Mutations in a nanobody designed against a flavin reductase

The target is a flavin reductase from Micromonospora.

Target sequence, possibly a single domain: MSENRSQQHRDRRPMPDPHEPVSPSWQCRDCGREWPCPSRRQILLDEYRQQSTNLRVYLATCLTSATQDLTANPADLRDRFLGWVPHRVWS

Starting nanobody, numbered sequentially along the chain: QVQLQESGGGLVQPGGSLRLSCAASGFTFSDYAMSWVRQAPGEGREWVSSIYGRGDYPYYADSVKGRFTIARDNVKNTLYLLMDSLKSDDTAVYYCARASVSPRGGDVSWGQGTQVTVSS

Backbone model:
């Protein structure tokens, strides 16, 4: 993750995905809430609906990066990034 | 191309310990967070643990916290899972996995897995 800002502004690029995170604050670009915001959570659940383990691996990867950027308690960050993902246990 | 090869599994009694290894090649190992995932018989895959590229910031599933330790050796390009206080519920094939951070979610590369069996 070393891409510098000046390269990002020179090319015409596809529309970014809705509700992407902003580094290093890890706020949602679109709504300003902590990422992953409620809208992003729903988008991720839809995209990963048969791949919940891949979603957890992706979010855990984000979590390790966010821990470098944020000063919050690691347990709180874990809950923020992973605690909302449904388990296989049905209620 | 990304290659991940797990080893170190085996048969162990409840309360025992094992160390799993994952040899990585085909990419700059230290640039990527790495994960362990397991699959018990007849079940889906379960995320177990992840660790940042420099070896900081390990995270664990609640089911293994306090018993398992993830570590990495960036000189040897090897990921480890140190498992203590093993229970029968830990019986599974264990995979190492690499994902990249991206807005759409990254592709996950998997190894072939190593079997851990906890049985008396």
């Amino acid at each position: 993750m070393s891409e510098n800002r000046s390269q990002q502004h020179r090319d015409r690029r596809p529309m970014p995905d809705p509700h992407e995170p902003v580094s290093p604050s890890w706020q949602c670009r679109d709504c300003g809430r902590e990422w992953p915001c409620p809208s992003r959570r729903q988008i991720l659940l839809d995209e990963y609906r048969q791949q919940s383990t891949n979603l957890r691996v992706y979010l855990a990867t984000c979590l390790t990066s966010a821990t470098q950027d944020l000063t919050a308690n690691p347990a709180d960050l874990r809950d923020r990034f992973l605690g909302w993902v449904p388990h296989r246990v049905w209620s | 191309q990304v290659q991940l090869q797990e080893s170190g599994g085996g048969l162990v009694q409840p309360g025992g310990s094992l160390r799993l290894s994952c040899a990585a090649s085909g990419f700059t190992f230290s640039d990527y967070a790495m994960s362990w995932v397991r699959q018990a018989p007849g079940e889906g895959r379960e995320w177990v643990s992840s660790i940042y590229g420099r070896g900081d910031y390990p995270y664990y599933a609640d089911s293994v916290k306090g018993r398992f330790t993830i570590a990495r050796d960036n000189v040897k390009n090897t990921l480890y899972l140190l498992m203590d206080s093993l229970k029968s519920d830990d019986t599974a094939v264990y995979y190492c996995a690499r994902a990249s951070v991206s807005p759409r979610g990254g592709d996950v590369s998997w190894g072939q897995g190593t079997q851990v069996t906890v049985s008396s």

All structures here are models, and every effect on binding is predicted from them rather than measured.

Trial 1 is V108Y in the binder's CDR3, where the valine only grazes target V57. The predicted effect on target engagement is a large reduction relative to the starting design, which remains the running best. The variant cannot be placed on the target with confidence, so its contacts are unknown. An aromatic ring may need more room than this position offers.

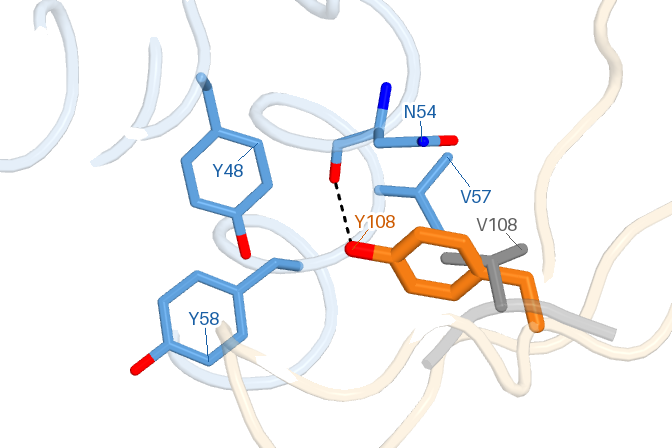
V108Y with target Y48, N54, V57 and Y58, showing the old side chain in gray, the new one in orange and target residues in blue. Here and below, any dashes link polar atoms that lie close in one sampled model; the text follows the consensus of the predictions, so the two can differ.

Trial 2 is Y57S in CDR2, replacing a tyrosine that rests against target T67 and Q68. The mutation yields a much looser binder in the prediction and is dropped. No reliable bound arrangement emerges. Serine keeps a hydroxyl but lacks the ring and its reach, which suggests that covering this part of the target helix matters.

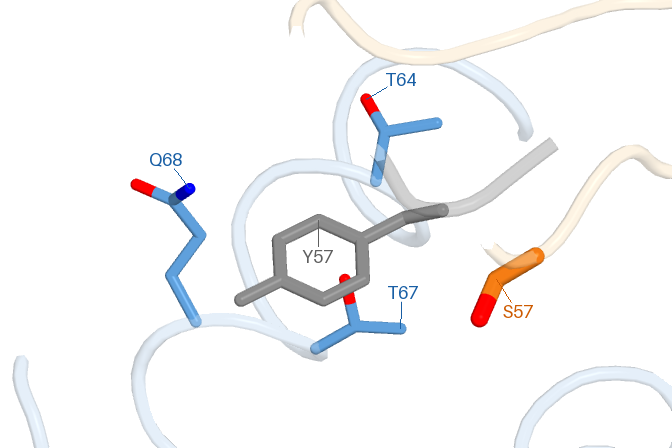
Y57S with target T64, T67 and Q68.

Trial 3 is S102M in CDR3, where the serine's backbone hydrogen-bonds to target Y58. Judged against the running best, it confers about the same predicted binding and is not kept. The methionine just brushes target R10, and a backbone hydrogen bond appears between binder G105 and target Y48. The loop may simply be trading one contact for another.

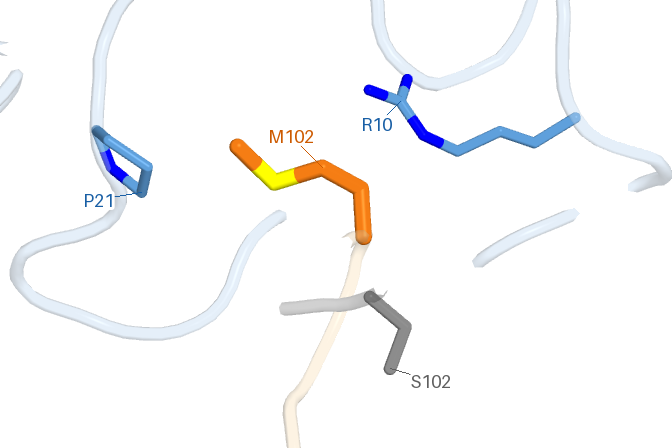
S102M with target R10 and P21.

Trial 4 makes the CDR2 mutation I51Y, at an isoleucine in marginal contact with target T64. The predicted outcome is a steep decline in binding, so I51 stays. The variant has no dependable placement on the target. This position usually points into a nanobody's core, so tyrosine may disturb the support beneath CDR2.

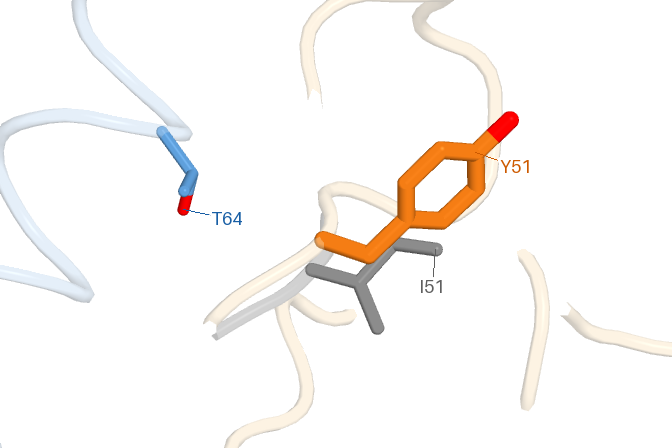
I51Y with target T64.

Trial 5 is P103S in CDR3. The proline lies against target E20, and its backbone hydrogen-bonds to target R40. The mutation is expected to improve binding, and the variant becomes the running best. Serine also hydrogen-bonds to R40 but sits against target Y58, while binder A33 gains contact with target T61. Releasing proline's backbone constraint may let the loop and its neighbors settle more comfortably.

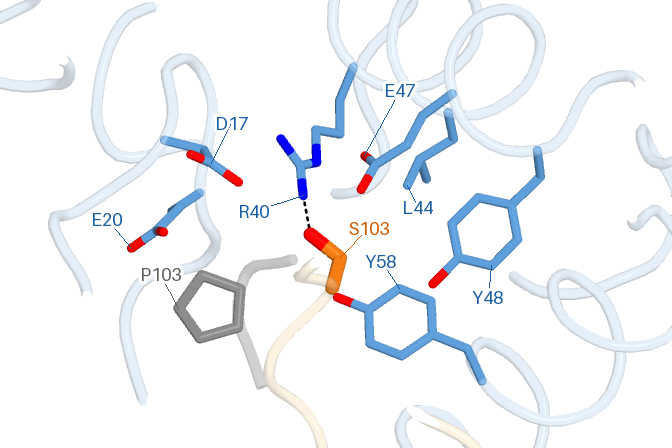
P103S with nearby target residues, including E20, R40 and Y58.

Trial 6 adds G53A in CDR2, where the glycine has no consistent contact with the target. Binding-wise, the variant is predicted to be improved, and G53A is carried forward with P103S. Alanine has no consistent contact either, but the hydrogen bond to target Q68 passes from binder Y52 to binder Y57. The benefit is probably indirect, perhaps because alanine restricts the loop to a useful shape.

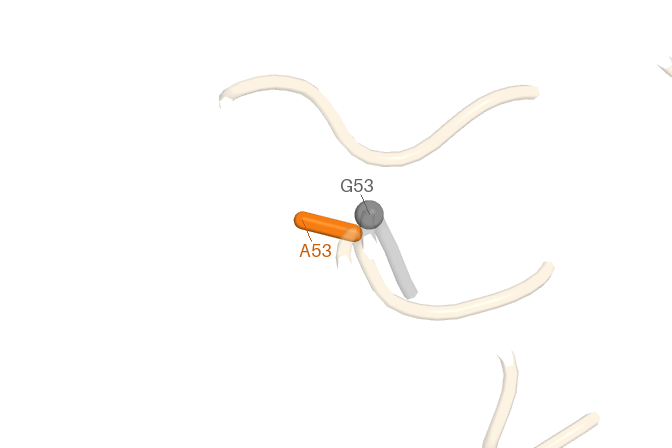
G53A, with no target residue near enough to be drawn.

Trial 7 is V108I. In the running best, this CDR3 valine now packs against target V57. Predicted target engagement is improved, and the mutation joins P103S and G53A. Isoleucine keeps the V57 contact and also reaches target N54. Taken with V108Y, this suggests a space that welcomes a slightly larger branched side chain but cannot accommodate tyrosine.

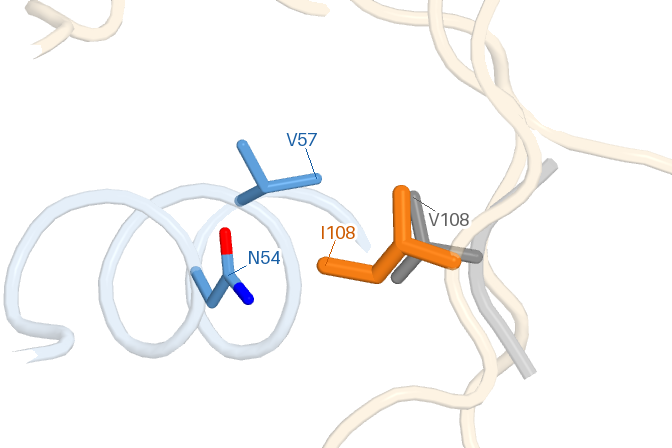
V108I with target N54 and V57.

Trial 8 is S102Q, at a CDR3 serine that by now has no lasting contact with the target. It yields a binder predicted to be roughly equivalent to the running best, and serine is retained. Glutamine finds no regular partner either. As with methionine, the identity of this side chain seems to matter little.

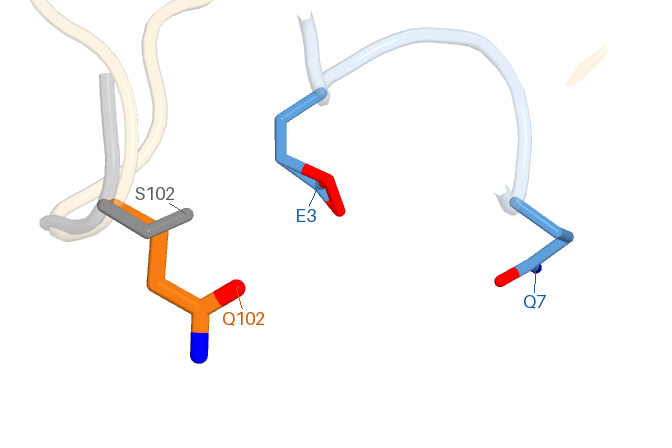
S102Q with target E3 and Q7.

Trial 9 is S50W in CDR2, where serine sits against target A60. Judged against the running best, it confers greatly diminished predicted binding and is set aside. The modelled complex is too uncertain to assign contacts. If serine already meets a residue as small as alanine, the two backbones are probably too close to admit tryptophan.

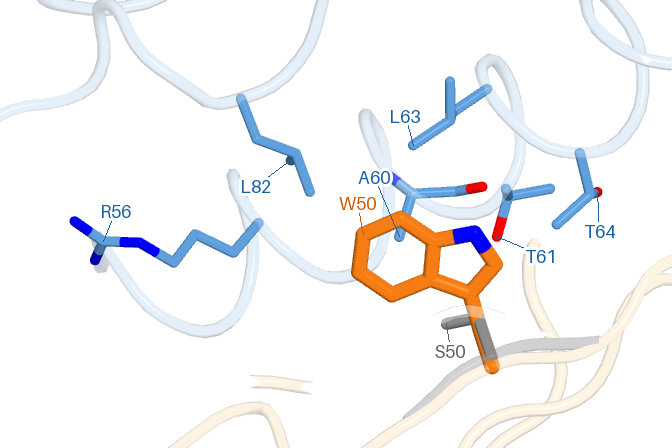
S50W laid onto the earlier design's pose, with target R56, A60, T61, L63, T64 and L82.

Trial 10 changes the same serine beside target A60 to glycine, S50G. The computed outcome is a large decline in binding, and S50 stays. Here too there is no trustworthy pose. Crowding cannot explain this result, but removing the side chain may leave a gap against A60 or make the binder's strand too flexible.

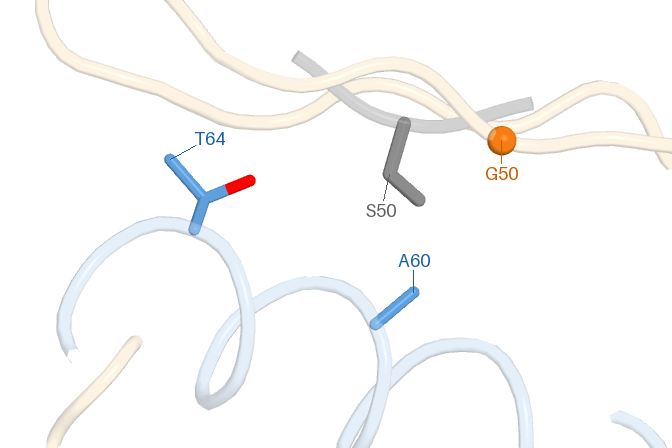
S50G with target A60 and T64.

Trial 11 is D31M in CDR1, at an aspartate without a regular partner on the target. The mutation is expected to leave binding about as it is and is not adopted. Methionine only skims target E3 and N4. Such glancing contact near the end of a chain probably adds little, and the aspartate's charge appears dispensable.

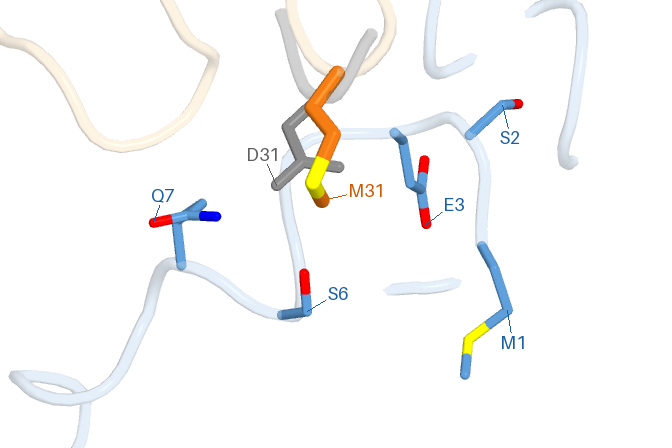
D31M with target M1, S2, E3, S6 and Q7.

Trial 12 is G105S in CDR3, where glycine lightly touches target Y48. In predicted binding the variant is essentially unchanged, and the running best stands. Serine packs against target E47 and Y48 and makes a backbone hydrogen bond to E47, while binder R54 loses its hydrogen bond to target Q68. The contacts alone do not explain why the added packing brings no benefit.

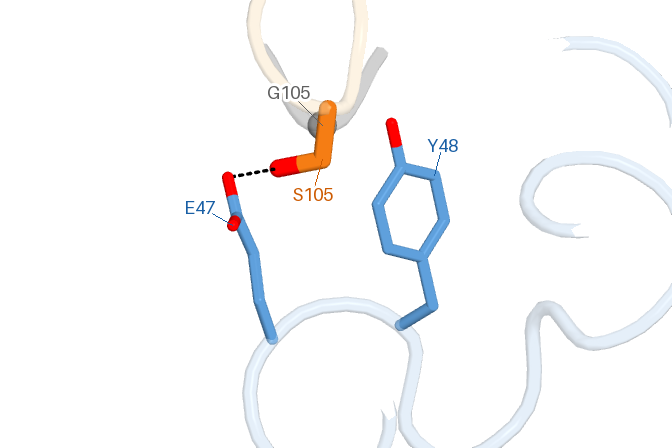
G105S with target E47 and Y48.

Trial 13 is Y59L in CDR2. The tyrosine lies across target L63, T64, P74 and R78 and hydrogen-bonds to target T67. The predicted effect on engagement is a large reduction, so Y59 is retained. Leucine touches target A60, L63 and T64, but the contacts with P74, R78 and T67 are gone. Binder S50 also loses its packing against A60, and binder R54 its hydrogen bond to target Q68. Hydrophobicity alone seems insufficient here, since tyrosine's length and hydroxyl let it span neighboring helical segments in a way leucine cannot.

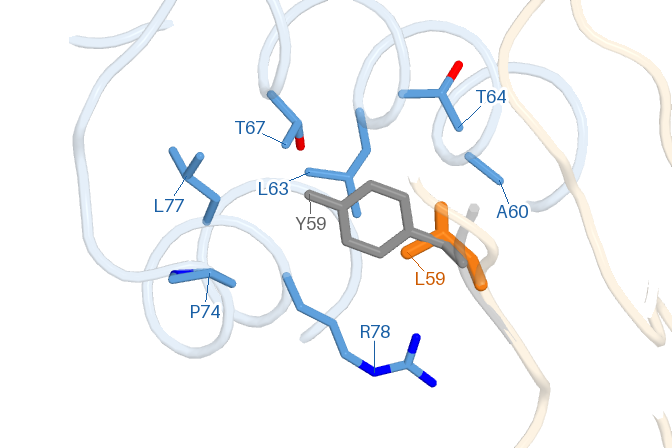
Y59L with target A60, L63, T64, T67, P74, L77 and R78.

Trial 14 is V101L in CDR3. The valine packs against target T61 and C62, with a backbone hydrogen bond to target Y58. The mutation yields a binder modelled as comparable to the running best and is not carried forward. Leucine keeps the packing without the hydrogen bond, which suggests that either aliphatic side chain covers this patch adequately.

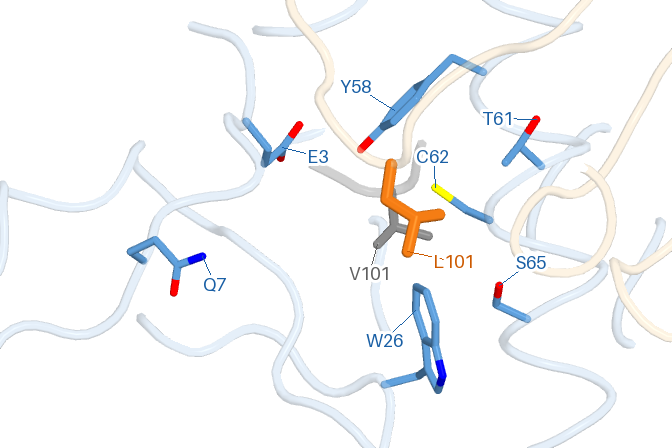
V101L with nearby target residues, including W26, Y58, T61 and C62.

Trial 15 is R54S in CDR2, removing an arginine that hydrogen-bonds to target Q68. Against the running best, it confers no appreciable change in predicted binding, and R54 stays. Serine makes no persistent target contact. The arginine's bond is probably worth little, perhaps because water competes for it and binder Y52 and Y57 already engage Q68.

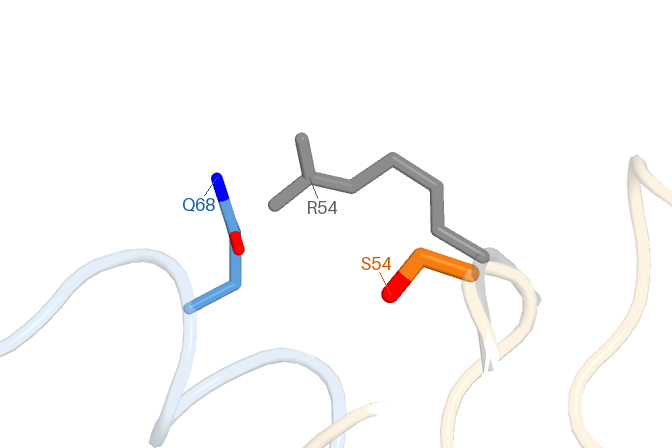
R54S with target Q68.

Trial 16 makes the mutation S50H, at the CDR2 serine that meets target A60. The predicted outcome is a sharp decline in binding, and the mutation is discarded. No convincing complex is obtained. Histidine can hydrogen-bond as serine does, but is much bulkier. Together with tryptophan and glycine, it points to a narrow size requirement at this position.

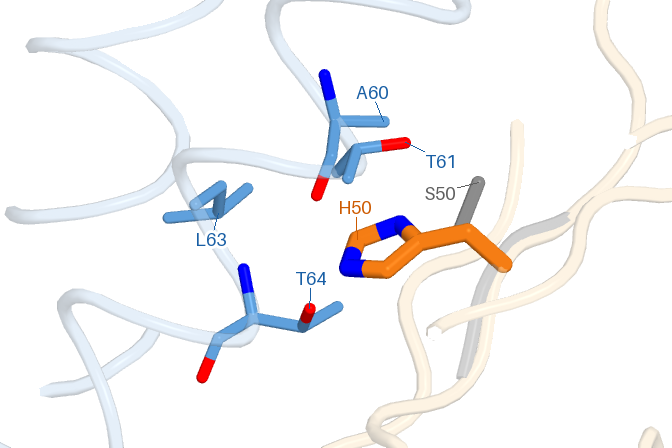
S50H laid onto the earlier design's pose, with target A60, T61, L63 and T64.

Trial 17 is A33H in CDR1, where alanine rests on target T61. The mutation is expected to weaken binding greatly, so alanine remains. Histidine keeps the T61 contact and adds hydrogen bonds to target T64 and S65, but binder S50 no longer packs against target A60, and binder R54 loses its bond to target Q68. The larger ring may prop the surfaces apart at a cost its new bonds cannot repay. Since R54S is tolerated, the loss at S50 looks the more telling.

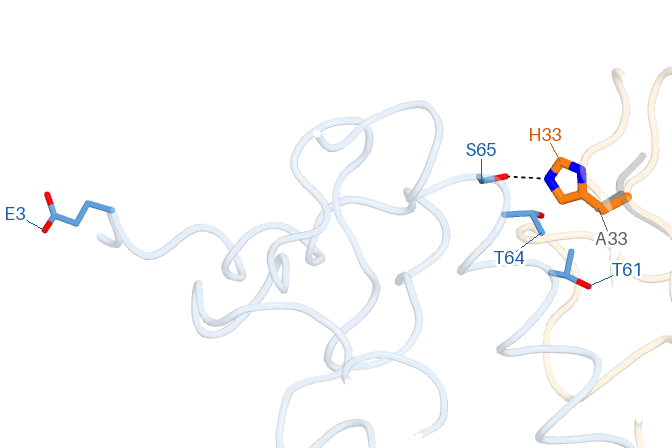
A33H with target E3, T61, T64 and S65.

Trial 18 is R104H in CDR3, where arginine packs against target D17 and forms a salt bridge with it. Binding-wise, the variant is predicted to be about unchanged, and arginine is kept. Histidine still lies against D17 and hydrogen-bonds to it. A polar partner seems sufficient for this loop aspartate, with no clear need for a salt bridge.

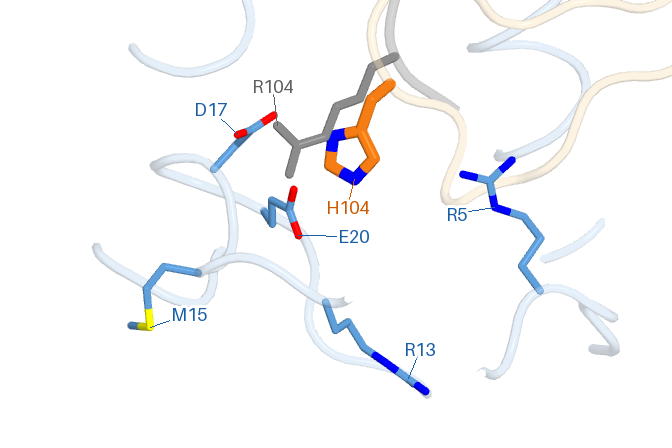
R104H with target R5, R13, M15, D17 and E20.

The best design overall carries P103S, G53A and V108I. It is predicted to bind far better than the starting design, and its interface is modelled with confidence.

Final sequence: QVQLQESGGGLVQPGGSLRLSCAASGFTFSDYAMSWVRQAPGEGREWVSSIYARGDYPYYADSVKGRFTIARDNVKNTLYLLMDSLKSDDTAVYYCARASVSSRGGDISWGQGTQVTVSS

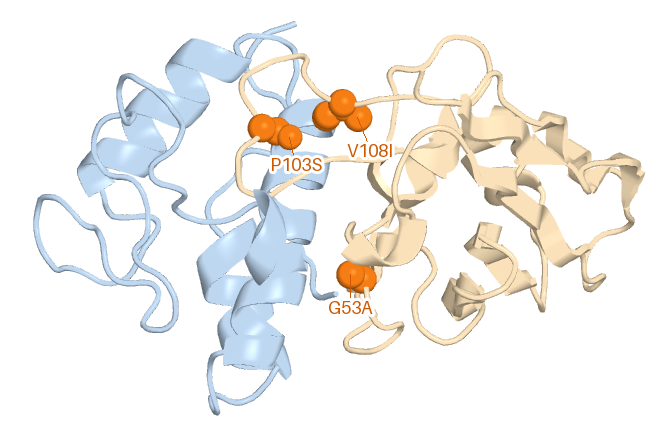
The whole final complex, with the target in pale blue, the binder in pale orange and the side chains from G53A, P103S and V108I as orange spheres.

The predictions favor a binder that fits closely along the target's helical surface from T53 to Q68 and extends to P74, R78 and L82. Tyrosines in CDR2 appear central: binder Y59 spans the patch around target L63, P74 and R78 while hydrogen-bonding to T67, and binder Y57 covers target T67 and Q68. Binder Y52 also lies on this surface. The framework adds V37 and R45 against target T53, W47 against target R56, V57, A60 and L82, and a backbone hydrogen bond from Y60 and a salt bridge from D62 to target R78. Neither Y52 nor these framework residues are varied, so their importance is inferred from contacts alone.

Around those residues, the predictions favor carefully sized side chains on the binder: serine at 50 against target A60, alanine at 33 against target T61, valine or leucine at 101 over target T61 and C62, and isoleucine at 108 against target N54 and V57. They also prefer alanine to glycine at 53 and serine to proline at 103, probably for loop shape, as neither is among the steady contacts of the final model. Binder positions 31, 54, 102, 104 and 105 tolerate the replacements tried without gaining from them.

The predictions disfavor bulky rings at binder positions 33, 50, 51 and 108, glycine at 50, and shorter side chains in place of Y57 or Y59. Extra hydrogen bonds are not expected to help binding if they come at the expense of the close fit against the target's helices.